User: The target is a CARD domain-containing protein from Otophysi.

Target sequence: IKMSALSEKELNGCRTLLALLSAGDLLALSDTVTNRLVCVESPREAIEAIVAYSQSAEELLKRRRVHREVIFKYLAKEGVVVPPNSEKHQLVKRTLELWSSGNVGIKTCHKLRTYLTTRAISMNGDLSTSGGM

Starting minibinder: PSPIVKFLSSLIEILGYYLPKLYMLQVDLYTLKEKKKREKEEEQEEGEDEEEQEELGELIKILSFMISIVDSIMMTFNAIINILDALIAAQ

Predicted structure:
Amino acid sequence: IKMSALSEKELNGCRTLLALLSAGDLLALSDTVTNRLVCVESPREAIEAIVAYSQSAEELLKRRRVHREVIFKYLAKEGVVVPPNSEKHQLVKRTLELWSSGNVGIKTCHKLRTYLTTRAISMNGDLSTSGGM
Amino acid sequence: PSPIVKFLSSLIEILGYYLPKLYMLQVDLYTLKEKKKREKEEEQEEGEDEEEQEELGELIKILSFMISIVDSIMMTFNAIINILDALIAAQ
């Protein structure tokens, strides 16, 4: 039986995130991650093979078949608000932080504070935006 | 607390219940828009997807506006509550 290198929290997070991929993407990702050594016939089997054979959560999240929009949607469903134009590497970093700390409420409060600070700065420096009406 | 503060707090609670749902709908539209764009590029398709991309973009803008309005209303209600609490404390 294959033992996963991922922590329990990473396993649960990865399972939830991978469930957002299409069946085609899951099967293709499973083939890549397992070097086609495991034949899977269903999305659920593919997810279990992927998490069992992945060497790290970071390596898995960086793979091409793990699309940026999937990670973005996953973070939103977990209550982590990120800018919709965030780069994939930023979303990967944020996801790894979530899985290491696990406190969604703290991250949400931090995002709201950042938003409010940014808004206050924009109002104070609004001279640069007067022409962009 | 005063009846006005209780009323405003209840409205904030209701708006706070719906705000995340509006955000999740916007996330779904962003995700759909990005997925369709990626699939078009992989198939090297023509401009019919461009009209759909514009429609999704407009819906996302409308939701952004609605979310901004709801957030502003909630912030305004909180500010009113803070003012009322300060006035009561001064008496």
């Amino acid at each position: 039986i294959k033992m996963s290198a991922l922590s329990e929290k990473e396993l649960n997070g990865c399972r939830t995130l991978l469930a957002l991929l299409s069946a085609g993407d899951l099967l293709a990702l499973s083939d890549t991650v397992t070097n086609r050594l495991v034949c899977v016939e269903s999305p659920r089997e593919a997810i279990e093979a992927i998490v069992a054979y992945s060497q790290s959560a970071e390596e898995l999240l960086k793979r091409r078949r793990v699309h940026r929009e999937v990670i973005f949607k996953y973070l939103a469903k977990e209550g982590v608000v990120v800018p919709p134009n965030s780069e994939k590497h930023q979303l990967v970093k944020r996801t790894l932080e979530l899985w290491s700390s696990g406190n969604v409420g703290i991250k949400t409060c931090h995002k709201l504070r950042t938003y409010l600070t940014t808004r206050a700065i924009s109002m104070n420096g609004d001279l640069s935006t007067s022409g962009g009406m | 607390p005063s009846p006005i503060v209780k009323f405003l707090s209840s409205l904030i609670e209701i708006l706070g219940y719906y705000l995340p749902k509006l955000y999740m709908l916007q996330v779904d539209l962003y995700t759909l828009k990005e997925k369709k764009k990626r699939e078009k590029e992989e198939e090297q398709e023509e401009g019919e997807d461009e009209e759909e991309q514009e429609e999704l973009g407009e819906l996302i803008k409308i939701l952004s506006f609605m979310i901004s309005i709801v957030d502003s209303i909630m912030m305004t209600f909180n500010a009113i509550i803070n003012i009322l609490d300060a006035l009561i404390a001064a008496q």

All structures and changes in binding discussed here are predictions, not measurements.

What does Y23→E/V27→L/R38→Q do to the binder?

Expert: It is expected to reduce affinity sharply. In the starting design, these first-helix residues all reach the target: Y23 grazes A76, V27 rests against F72, K73 and A76, and R38 lies on H67 while forming a salt bridge with E69. The mutant cannot be placed reliably on the target, and the loss cannot be assigned to any one substitution.

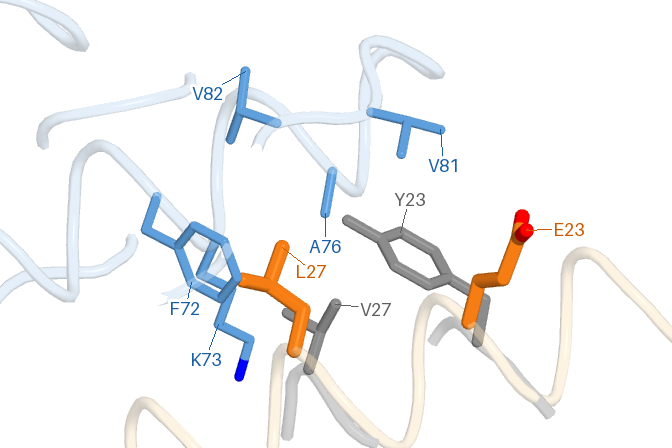
V27→L and Y23→E are overlaid on the earlier pose near target F72, K73, A76, V81 and V82, with old side chains gray, new ones orange and target residues blue. These views use one predicted model apiece and draw its polar contacts as dashes; only those that persist from model to model count as bonds in the text.

User: What about T31→V?

Expert: Predicted affinity increases. Binder T31 touches target E69, while valine reaches both E69 and K73. Replacing a hydroxyl with a methyl probably suits the hydrocarbon stems of those side chains. The pose also shifts: binder Y30 gains hydrogen bonds to target R68 and the P84 backbone, while binder E34 stops packing against R68. This mutant becomes the template.

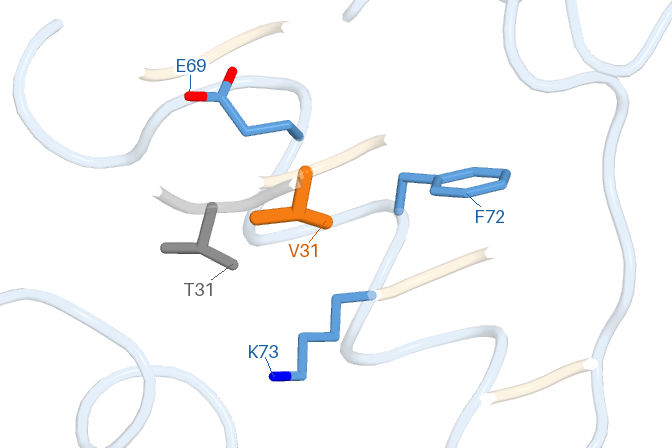
T31→V is shown with target E69, F72 and K73.

User: And L25→M/E43→L/N82→Q?

Expert: The combination is predicted to be beneficial. Positions 25 and 43 have no lasting target contact before or after. On the second helix, Q82 makes a hydrogen bond to target T117 that the shorter asparagine lacks. The binder also repositions, with its Y23 bonding to the target's V82 backbone and its M75 meeting L116 and A120. Glutamine's reach is a plausible cause, but it is not tested alone. All three substitutions enter the template.

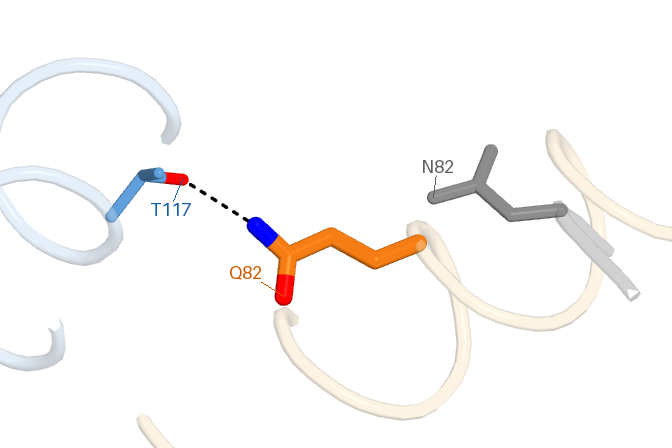
N82→Q is shown beside target T117, with the old binder overlaid on the new pose.

User: How does R38→K fare?

Expert: It brings a large predicted loss. Lysine keeps the salt bridge to target E69 but gives up arginine's contact with H67. Nearby, binder Y30 and E34 lose their bonds to target R68, and binder V31 leaves K73. Positive charge alone seems insufficient here; arginine's longer reach and flat guanidinium group may steady this whole end of the interface.

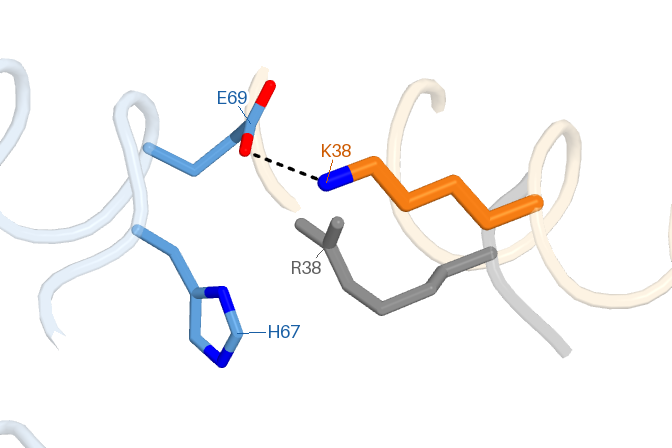
R38→K is shown with target H67 and E69.

User: What happens with Y23→L/D28→E/Y30→H?

Expert: Predicted affinity decreases steeply. Binder Y23 contacts target A76, V81 and L112 and bonds to the V82 backbone, whereas leucine retains only L112. H30 stays against target F72 and P84 but lacks tyrosine's hydrogen bonds, and E28 preserves the salt bridge to target K73. The two shortened side chains are the likelier culprits, though their shares are unknown.

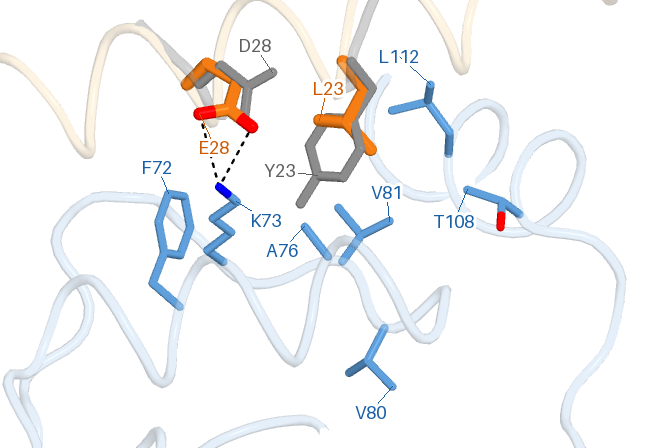
Y23→L and D28→E are shown among target F72, K73, A76, V80, V81, T108 and L112.

User: What is the effect of G16→A/R38→F?

Expert: This pair is predicted to be strongly deleterious, and no dependable pose emerges. In the template, binder G16 only brushes target C109, while R38 engages H67 and E69. Phenylalanine cannot form the salt bridge, which could explain the result, but the added methyl at position 16 may also contribute.

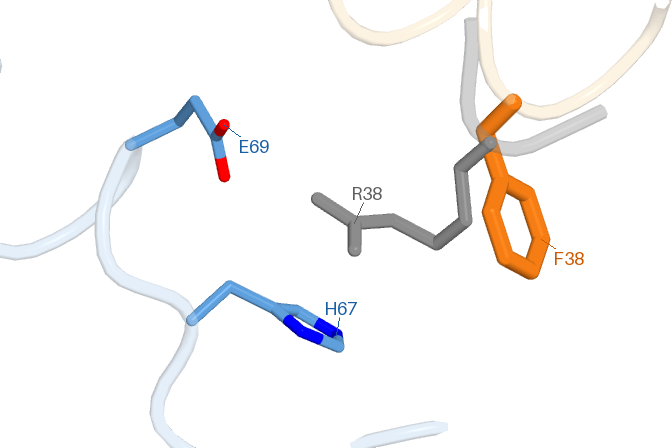
R38→F is shown with target H67 and E69.

User: And E34→G?

Expert: A large drop in affinity is expected. Binder E34 forms a salt bridge with target R68 and lies against E69, despite their like charges. Glycine loses the bridge and scarcely reaches E69, and binder Y30 loses its hydrogen bonds to R68 and the P84 backbone. Glutamate may hold R68 in place for its neighbor, and glycine also tends to weaken helices.

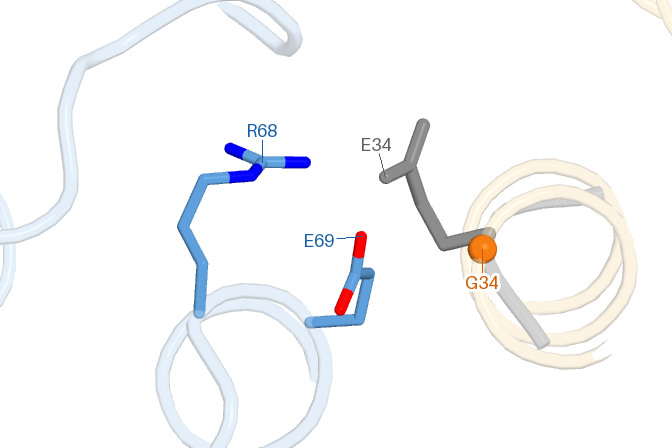
E34→G is shown with target R68 and E69.

User: How about Y30→N/R38→N?

Expert: Together they are expected to reduce affinity greatly. N30 keeps target P84 as a neighbor but loses F72 and tyrosine's hydrogen bonds. N38 only skims target E69, without the salt bridge or the H67 contact. Binder V31 also leaves K73, although binder M75 picks up R119. Both asparagines look too short to replace what they remove.

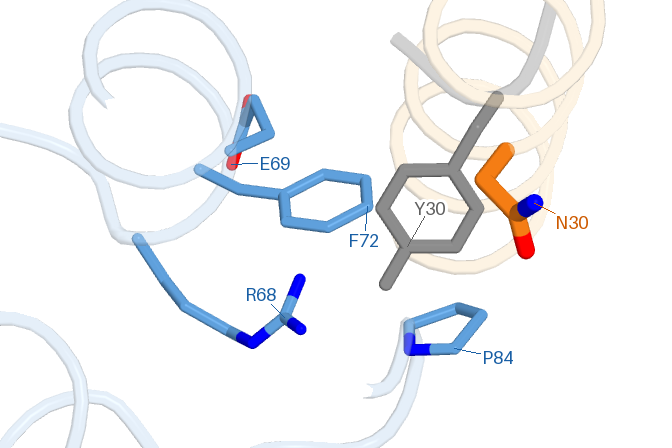
Y30→N is shown with target R68, E69, F72 and P84.

User: What does P20→E do?

Expert: It is predicted to be roughly neutral. Binder P20 sits against target C109; glutamate keeps that contact, adds T108 and bonds to the C109 backbone. Meanwhile, binder Y23 loses its hydrogen bond to the target's V82 backbone, so the changes may cancel. The template keeps proline.

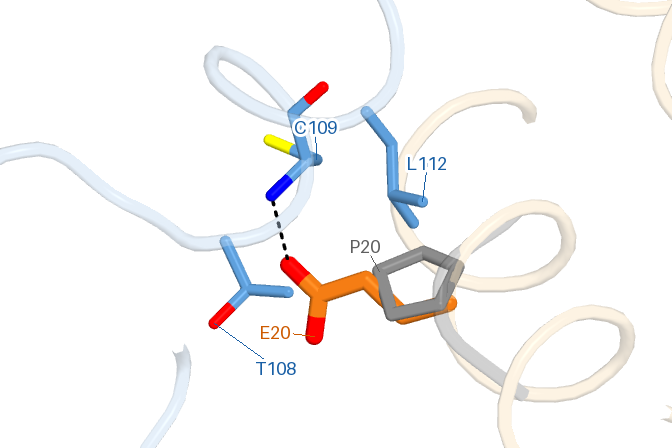
P20→E is shown with target T108, C109 and L112.

User: And L19→E/P20→I/D28→E?

Expert: Predicted affinity decreases. The new side chains keep their partners on the target: E19 meets L112 and L116, I20 meets C109, and E28 pairs with K73. Elsewhere, binder Y23 loses its bond to V82 and M74 leaves L116, while M75 gains R119. Placing a charge against the target's leucines is plausibly costly, but this mutant does not isolate it.

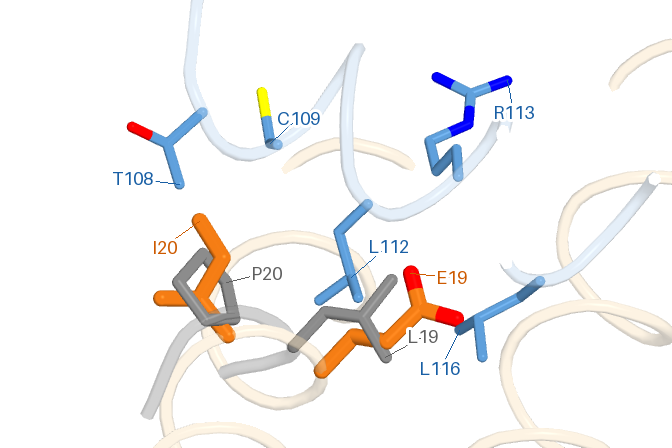
L19→E and P20→I are shown with target T108, C109, L112, R113 and L116.

User: What about E34→Y?

Expert: This is a predicted loss. Tyrosine still lies against target E69 and removes the like-charge pairing, but it cannot form the salt bridge to R68. Binder Y30 again loses its hydrogen bonds. The decline is smaller than with glycine, suggesting that a full side chain helps but does not replace the negative charge.

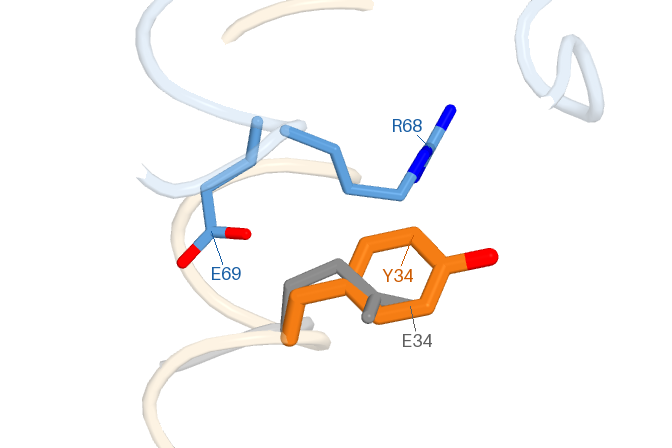
E34→Y is shown with target R68 and E69.

User: How does D71→R turn out?

Expert: It is predicted to be deleterious. Binder D71, on the second helix, forms a salt bridge with target R119. Arginine instead bonds to the target's G125 backbone and touches D126. The pose moves, bringing binder Q26 and Y30 onto target L127 and binder K33 to the S128 backbone, but Y23 leaves V81 and V82, and Y30 leaves P84. These new contacts apparently do not repay the ones surrendered.

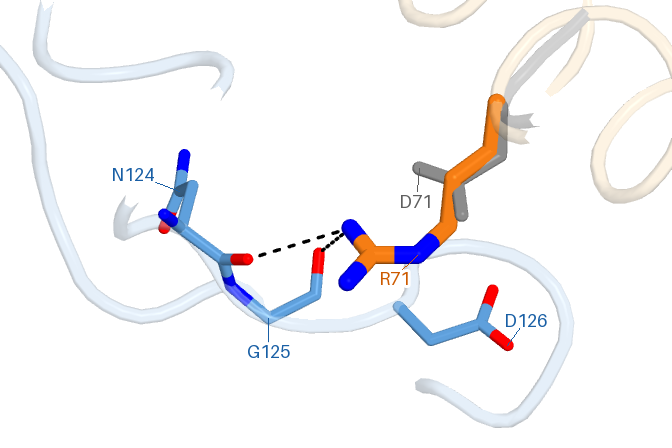
D71→R is shown with target N124, G125 and D126, with the old binder overlaid on the new pose.

User: And R38→Y?

Expert: Predicted affinity falls sharply. Where arginine engages target H67 and E69, tyrosine holds no stable contact, and binder E34 also loses its salt bridge to R68. Taken with the lysine mutant, this suggests that neither charge nor a flat group is enough alone, and arginine supplies both.

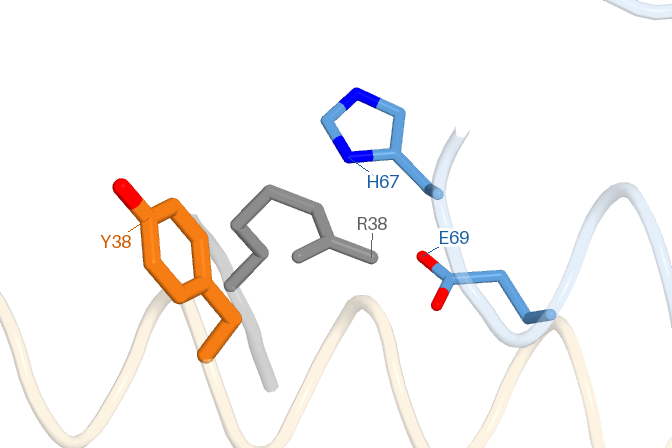
R38→Y is shown with target H67 and E69.

User: What does Y23→E do alone?

Expert: It is expected to reduce affinity drastically. The template's tyrosine lies among target A76, V81 and L112 and bonds to the V82 backbone; with glutamate, no reliable pose is found. A shorter, charged side chain probably suits this nonpolar patch poorly. That could contribute to the first mutant's result too, although Y23 makes less contact in the starting design.

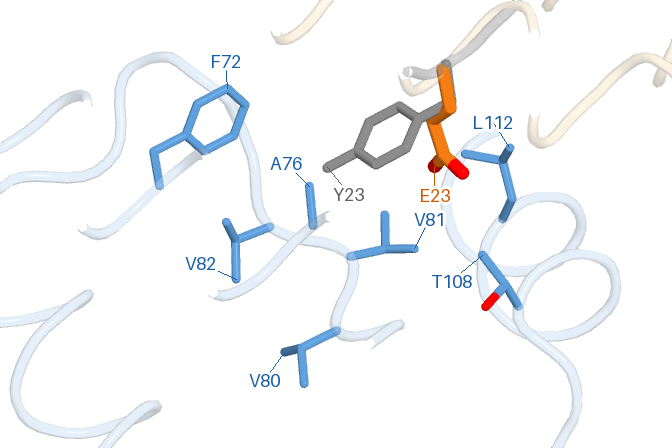
Y23→E is overlaid on the earlier pose among target F72, A76, V80, V81, V82, T108 and L112.

User: What about Y30→R/I81→M?

Expert: The pair is expected to enhance affinity. R30 stays against target F72 and P84, though without tyrosine's hydrogen bonds, and M81 touches target R113 as isoleucine does. Binder N78 gains a hydrogen bond to R113, while Y23 loses its bond to V82. The contacts do not clearly explain the gain or show which substitution provides it, but those tyrosine hydrogen bonds appear dispensable here. This mutant becomes the template.

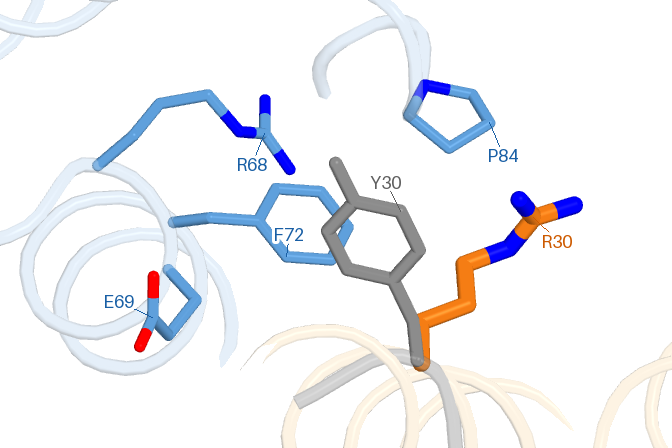
Y30→R is shown with target R68, E69, F72 and P84.

User: And V31→L/R38→F?

Expert: The result is a large predicted loss. In the template, binder V31 fits against target E69 and K73, and R38 engages H67 and E69; the mutant has no trustworthy pose. Every other mutant replacing R38 also fares poorly, so phenylalanine may be enough to explain this, leaving leucine's own effect unknown.

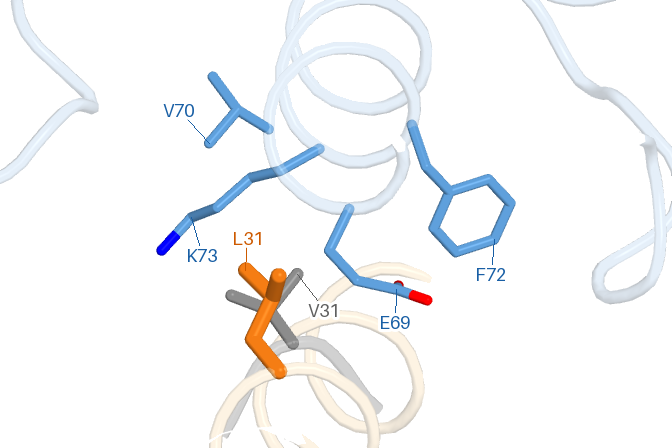
V31→L is shown with target E69, V70, F72 and K73.

User: Which design is best overall?

Expert: It is the template carrying L25→M/Y30→R/T31→V/E43→L/I81→M/N82→Q. Its predicted affinity is far above the starting design's, and its interface is modelled with confidence.

Final sequence: PSPIVKFLSSLIEILGYYLPKLYMMQVDLRVLKEKKKREKEELQEEGEDEEEQEELGELIKILSFMISIVDSIMMTFNAIMQILDALIAAQ

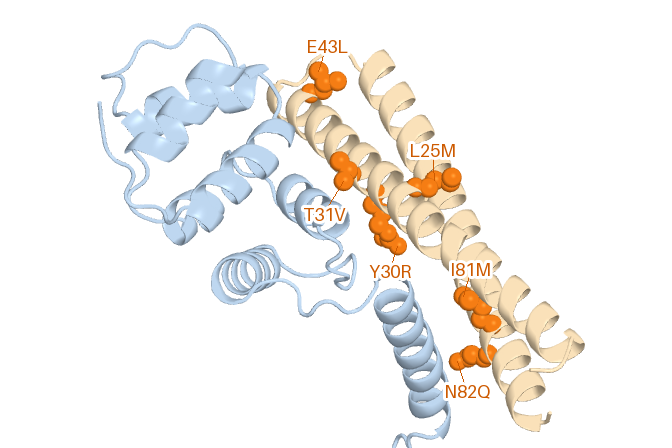
The final complex shows the target in pale blue and the binder in pale orange, with side chains that differ from the start as orange spheres.

User: What does this target want from a binder?

Expert: The predictions favor a first helix with nonpolar contacts along its middle and specific charged residues toward its end. Binder position 23 favors tyrosine against target A76, V81 and L112, and position 31 favors valine over threonine against E69 and K73. Position 34 favors glutamate facing target R68, and position 38 favors arginine against H67 and E69. At position 30, tyrosine and arginine both cover target F72 and P84. Binder L19, M24 and V27 add nonpolar packing and D28 pairs with target K73, though none is tested alone. Position 20 accepts proline or glutamate.

On the second helix, the predictions favor aspartate at 71 opposite target R119. In the final model, binder M74 and M75 cover target L116, N78 and Q82 bond to T117, and N78, M81 and D85 surround R113, although their individual contributions are unresolved.

The predictions argue against replacing binder R38, even with lysine, putting glutamate at 23, removing the acid at 34 or reversing the charge at 71. More tentatively, they disfavor a charge at 19 and shorter side chains at 23 and 30.